# Side-chain swaps in a minibinder against thymidylate kinase

The starting design was a 63-residue helical minibinder, modelled against a helix and neighbouring loops of thymidylate kinase. All structures and binding effects described here were computed, and none was measured experimentally.

Target: MILVVEGISASGKTTWCAKHGGQHVIPENGRFENEPDRIKDPVGAATFWAERNVDRWQAALTMEGISSWALCDSDPLKLHYIWSLWQIGEASEHDWRIELDATRETIAQERIGFADCYIVGRIDPLLARERAKADTTRRRSKFELHVRLQQALLTWYSAMDEVLPGRVRFGFPSEMPTLKSLDGRYAVAAFDRMIASLPQPTHSSQRDGSYITVGSGSM

Starting binder: MLTEEELVEKYRAFAEEFRAKGHPNETIYNAFKGLLPVLANGDFEVKEFYRKILFKQYEKEQQ

The predicted pose of the binder on its target:
Amino acid sequence: MILVVEGISASGKTTWCAKHGGQHVIPENGRFENEPDRIKDPVGAATFWAERNVDRWQAALTMEGISSWALCDSDPLKLHYIWSLWQIGEASEHDWRIELDATRETIAQERIGFADCYIVGRIDPLLARERAKADTTRRRSKFELHVRLQQALLTWYSAMDEVLPGRVRFGFPSEMPTLKSLDGRYAVAAFDRMIASLPQPTHSSQRDGSYITVGSGSM
Amino acid sequence: MLTEEELVEKYRAFAEEFRAKGHPNETIYNAFKGLLPVLANGDFEVKEFYRKILFKQYEKEQQ
Repeated sequence: MILVVEGISASGKTTWCAKHGGQHVIPENGRFENEPDRIKDPVGAATFWAERNVDRWQAALTMEGISSWALCDSDPLKLHYIWSLWQIGEASEHDWRIELDATRETIAQERIGFADCYIVGRIDPLLARERAKADTTRRRSKFELHVRLQQALLTWYSAMDEVLPGRVRFGFPSEMPTLKSLDGRYAVAAFDRMIASLPQPTHSSQRDGSYITVGSGSM
Repeated sequence: MLTEEELVEKYRAFAEEFRAKGHPNETIYNAFKGLLPVLANGDFEVKEFYRKILFKQYEKEQQ
């Protein structure tokens, strides 16, 4: 079985993974200094990130083969982050389409797939505000950004649950859920249906972004 | 980037958990080797540095 844990940085995702996953955890990617220039080579940048996520999925398959399960700290299908940025006006539709095409190709080639279980952390806005007050290094505007990114994250995994019912769980459980191996790990048709069901942004302006998709681990 | 000491400690902690679950040493070594691309953040030179350290530690533990 392969599990994925997702959530914004204030949700406690990495702490939950460390507590419950032990050595079964596949860590999220760090930052890269050698990332291709997204403006000069947007396809090259998308390919670079797809390959980093292929590495993570391959590590999860190896762990699954040896120990029967793996826990990914961040989804190897890391497409939700660029989609979330597009929803809030921090990325262009063009950047979204490039990342979408690269990611879809990885599923079609069976290089990245759907997990058997998605644990999607959700932080109560009141609790997030209390944590933001305790962290004097950041302001209320960062809290509002995290709340906006959380809604997009929840919308993404709600769409996934519609096309792959029973895989998505909202909230961090106190215990590891009962695990089942599921069919359709590389179901491109399910991916296409999910993408087609997603809402469009309410704004029409596009932004040339200098965003970094690997930073979604901090969501 | 992990230091040699940090990588060896990470491998020992990994090996301790899976050895307690009854996995053979070669299986444990191959599982941890599969994590190296992720630990190296896709940097080939860093991954090769880790691979050499890991193999040296594995050989040492077989004695």

On the binder's first helix, F14 and F18 lay against target Q23 and M63, while E17 and K21 hydrogen-bonded to the target's Q23 backbone and H24, respectively. Binder H23, T27 and A31 gathered around target I66. Further along the second helix, P37 and V38 met target D55, and binder N41 reached the target loop carrying G30 and F32.

## N41L

The first round replaced binder N41, which hydrogen-bonded to the backbone of target G30 and rested against F32. Predicted affinity fell steeply. No reliable pose emerged, so the cause was uncertain, although leucine's side chain cannot supply that hydrogen bond.

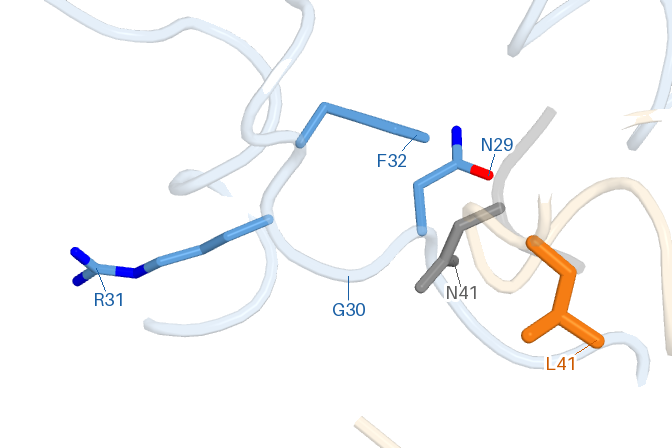
N41L overlaid on the earlier pose, with the old side chain gray, the new one orange and target N29, G30, R31 and F32 blue. Dashes in these pictures mark polar contacts in a single prediction; a bond that most other predictions lack is treated as absent in the text.

## T27G

Binder T27, on the second helix, leaned on target I66. Its swap to glycine was predicted to be tolerated, though it was not kept. Glycine only grazed I66, and binder H23 shifted from I66 to S67, suggesting that the threonine contact was dispensable.

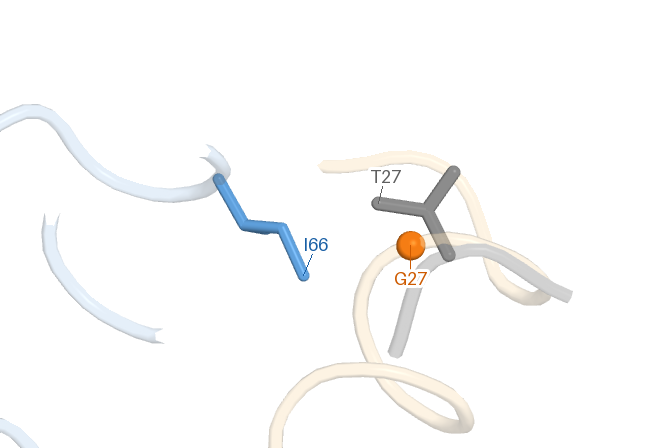
T27G beside target I66.

## F49Y

Binder F49, on the third helix, had no lasting contact with the target. Adding a hydroxyl left predicted affinity essentially unchanged, and the starting design stayed. Tyrosine likewise remained outside the interface.

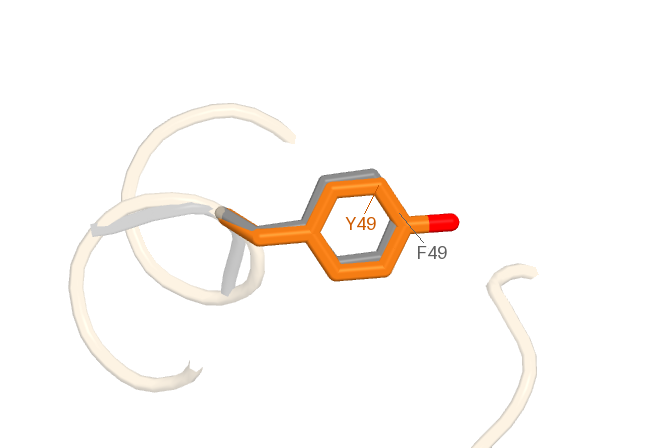
F49Y, with no target residue near enough to draw.

## G34Q and F44E

Binder G34, on the second helix, just brushed target A59, while F44, on the third, made no persistent target contact. The calculation favored the pair, which became the best design so far. Q34 now lay against target T62 and binder F18 reached I66, although E17 lost its backbone hydrogen bond. E44 stayed clear of the target. Glutamine may have filled a gap and steadied the helix, but neither swap was tested alone.

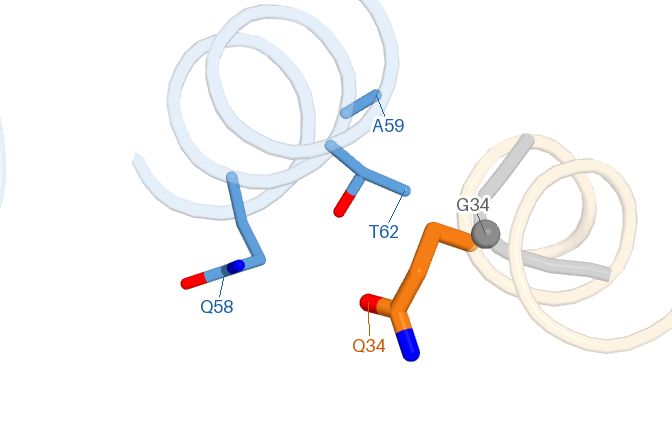
G34Q near target Q58, A59 and T62.

## A31Q

Binder A31 pressed its methyl group against target I66. Glutamine here was predicted to be severely damaging and was dropped. It touched target T62, M63 and I66 and hydrogen-bonded to the M63 backbone, yet probably crowded a place where the helices approached closely.

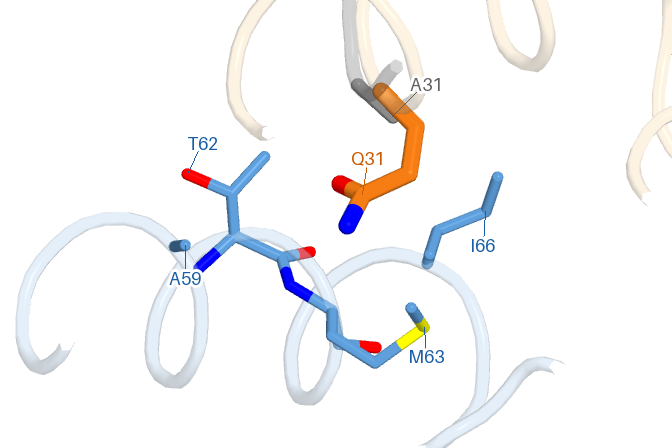
A31Q among target A59, T62, M63 and I66.

## Q34L

The recently introduced binder Q34 rested on target T62. The calculation strongly disfavored leucine, so glutamine stayed. L34 still met T62, and binder L35 gained contact with A59, leaving the loss unexplained by contacts. A branched, nonpolar side chain may have suited this partly polar surface poorly.

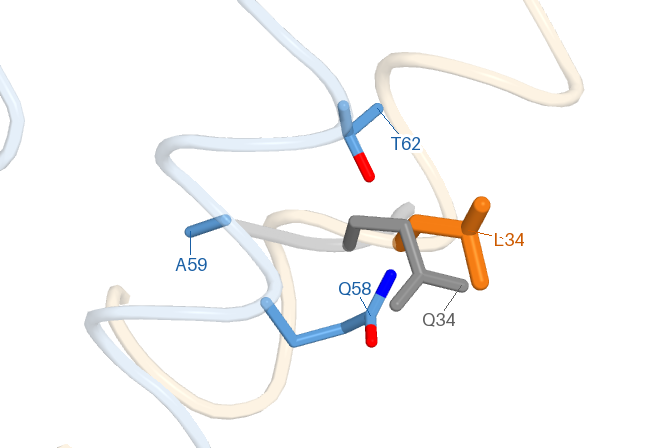
Q34L alongside target Q58, A59 and T62.

## F14S, E17Q and K21H

These swaps altered the binder's first helix, where F14 touched target M63, E17 touched Q23, and K21 by now only skimmed H24. Predicted affinity fell sharply, and the set was discarded. The variant had no dependable pose. Losing the aromatic ring against methionine was a plausible cause, inseparable here from the other changes.

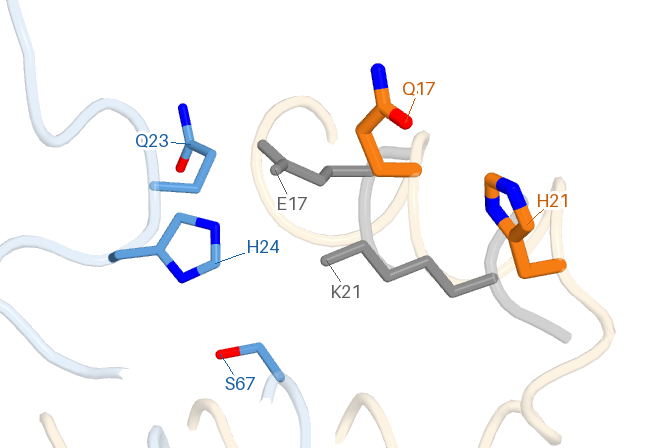
E17Q and K21H overlaid on the earlier pose, near target Q23, H24 and S67.

## E17I, F18V and A31L

Binder E17 lay against target Q23, F18 spanned H24, M63, I66 and S67, and A31 abutted I66. The combination was heavily disfavored by the calculation and set aside. It could not be placed with confidence. Shrinking F18 may have left a hollow while enlarging A31 caused crowding, but no single swap could be blamed.

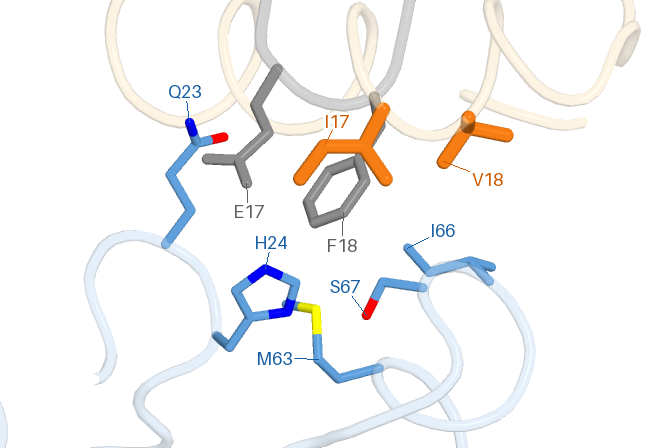
F18V and E17I by target Q23, H24, M63, I66 and S67.

## N41V

In the best design so far, binder N41 hydrogen-bonded to the backbone of target G30 and R31. Valine was predicted to be advantageous and was carried forward. It nestled against target G30, F32 and W49, and binder D43 also met F32. Nonpolar contact with the aromatic rings apparently outweighed the lost hydrogen bonds, so their loss alone was unlikely to explain the first round.

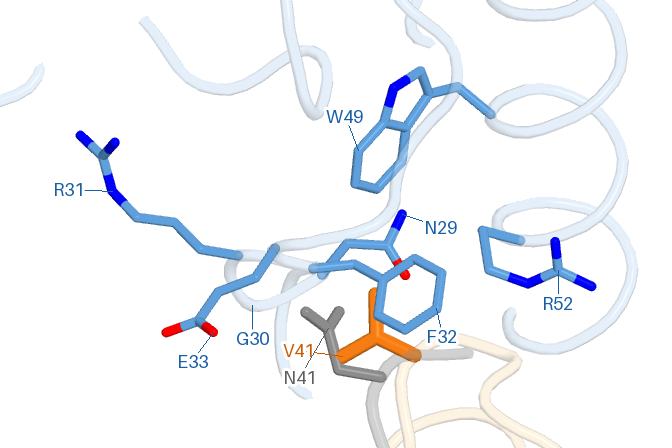
N41V amid the target loop from N29 to E33, with W49 and R52.

## F55E

Binder F55, on the third helix, had no consistent partner on the target. Glutamate made little difference to predicted affinity and was not adopted. It too stayed away from the target, which probably explained why so large a chemical change mattered so little.

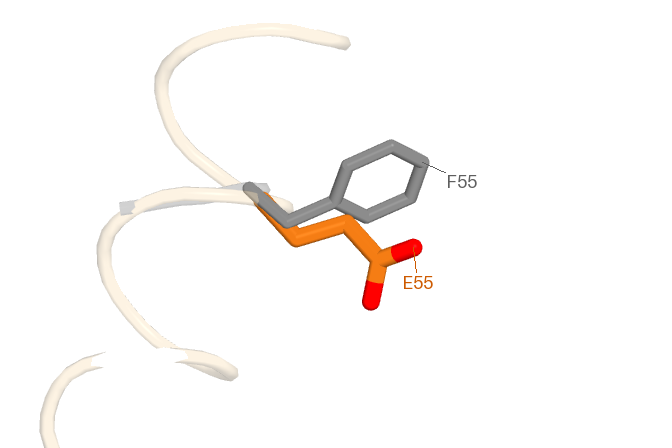
F55E, with no target residue within drawing range.

## H23V, T27G and V41L

Binder H23, in a loop, touched target I66 and hydrogen-bonded to its backbone. T27 also met I66, and V41 contacted G30, F32 and W49. Predicted affinity rose, making this the best design so far.

V23 kept a nonpolar contact with target I66, which G27 scarcely reached. L41 lay along target N29, G30 and F32, leaving W49, and binder D43 lost its contact with F32. Credit could not be divided among the swaps. Leucine at 41 had been damaging in the starting design, so its predicted effect seemed to depend on the surrounding sequence.

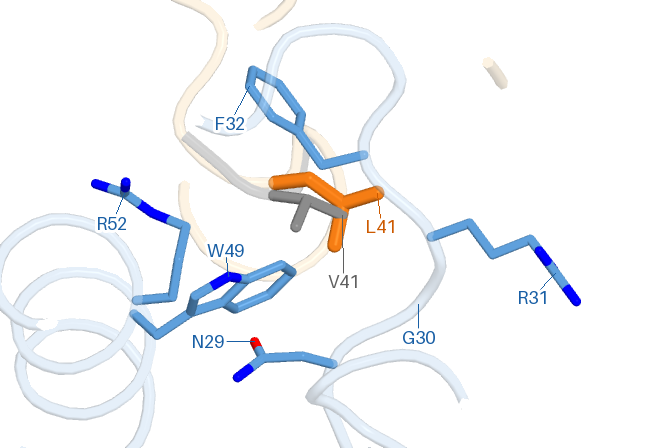
V41L near target N29, G30, R31, F32, W49 and R52.

## F18T, N30H and L41W

Binder F18 covered target Q23, H24, M63, I66 and S67. N30, on the second helix, lightly touched T62, and L41 lined the G30 loop. Together the swaps were predicted to be highly damaging, and none was retained. Without a trustworthy pose, the loss of F18's broad contact and the bulk of tryptophan both remained possible causes.

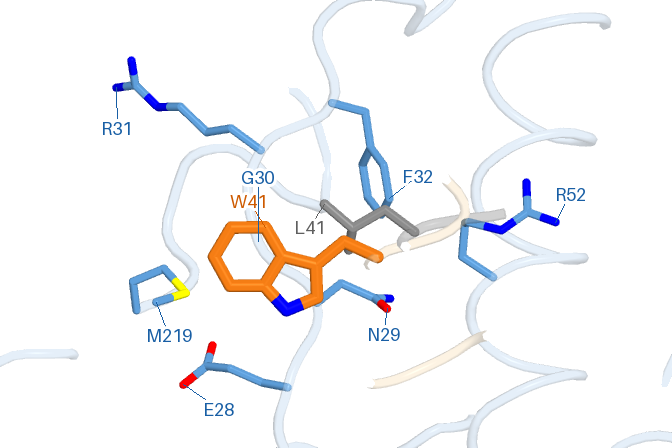
L41W with target E28 to F32, R52 and M219.

## F14T

Binder F14 sat against target Q23 and M63. With threonine, predicted affinity fell a long way, so phenylalanine remained. T14 gained a hydrogen bond to Q23 but lost M63. This suggested that covering the methionine mattered more, consistent with the earlier variant containing F14S.

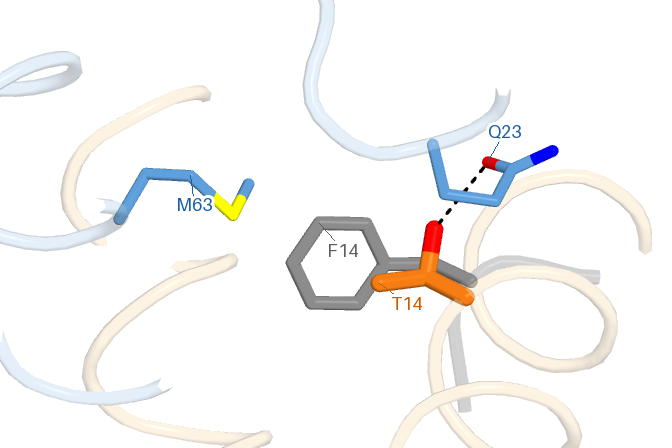
F14T beside target Q23 and M63.

## L35V

Binder L35, on the second helix, made only glancing contact with target I26, P27 and A59. The calculation disfavored valine, and leucine was kept. V35 brushed only A59. Such faint contacts explained little, though valine's shorter reach or weaker helix preference may have contributed.

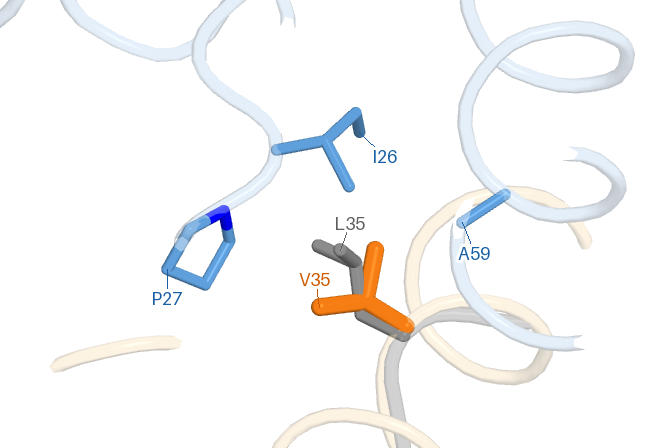
L35V near target I26, P27 and A59.

## A31V

Binder A31 still faced target I66. Valine produced a large fall in predicted affinity and was rejected. It touched target T62, M63 and I66, while binder F18 lost I66 and D43 regained F32. As with glutamine, extra bulk probably disturbed the close fit, even though this side chain was nonpolar.

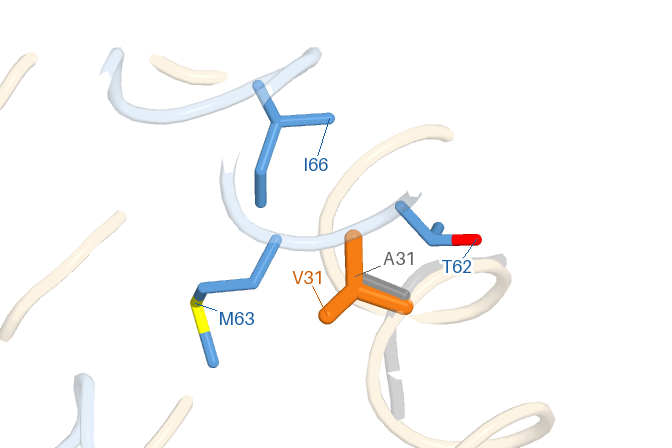
A31V against target T62, M63 and I66.

## The resulting design

The best design overall came from the round combining H23V, T27G and V41L. It differed from the start by H23V, T27G, G34Q, N41L and F44E, with far higher predicted affinity and a confidently modelled interface.

Final binder: MLTEEELVEKYRAFAEEFRAKGVPNEGIYNAFKQLLPVLALGDEEVKEFYRKILFKQYEKEQQ

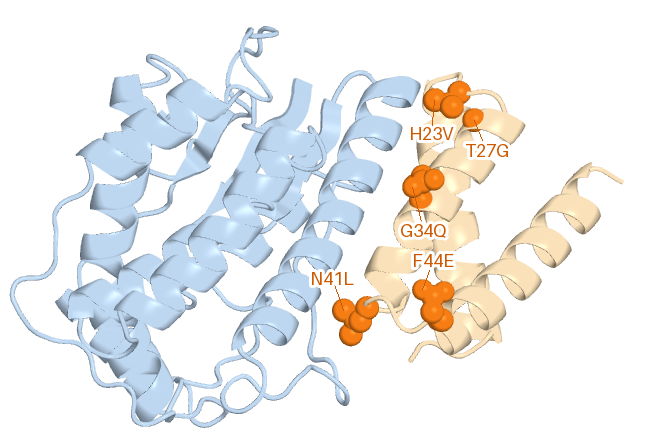
The final complex, with the target pale blue, the binder pale orange and side chains changed from the start as orange spheres.

## What the target wants from a binder

The predictions favored aromatic rings at binder positions 14 and 18, covering target M63 and its neighbours, although F18 was changed only in combinations. They favored small alanine at 31 against target I66, glutamine over leucine at 34 against T62, and leucine over valine at 35. At 41, an aliphatic side chain suited target G30 and F32, but only in designs already carrying Q34 and E44.

The final model also used binder E17 and K21 for hydrogen bonds to target Q23 and H24, V23 against I66, and P37 and V38 against D55, though their separate contributions were untested. Binder positions 27, 49 and 55 tolerated the swaps tried. The calculations argued against enlarging A31, shrinking the aromatic residues of the first helix, or trading a close nonpolar fit for an added hydrogen bond.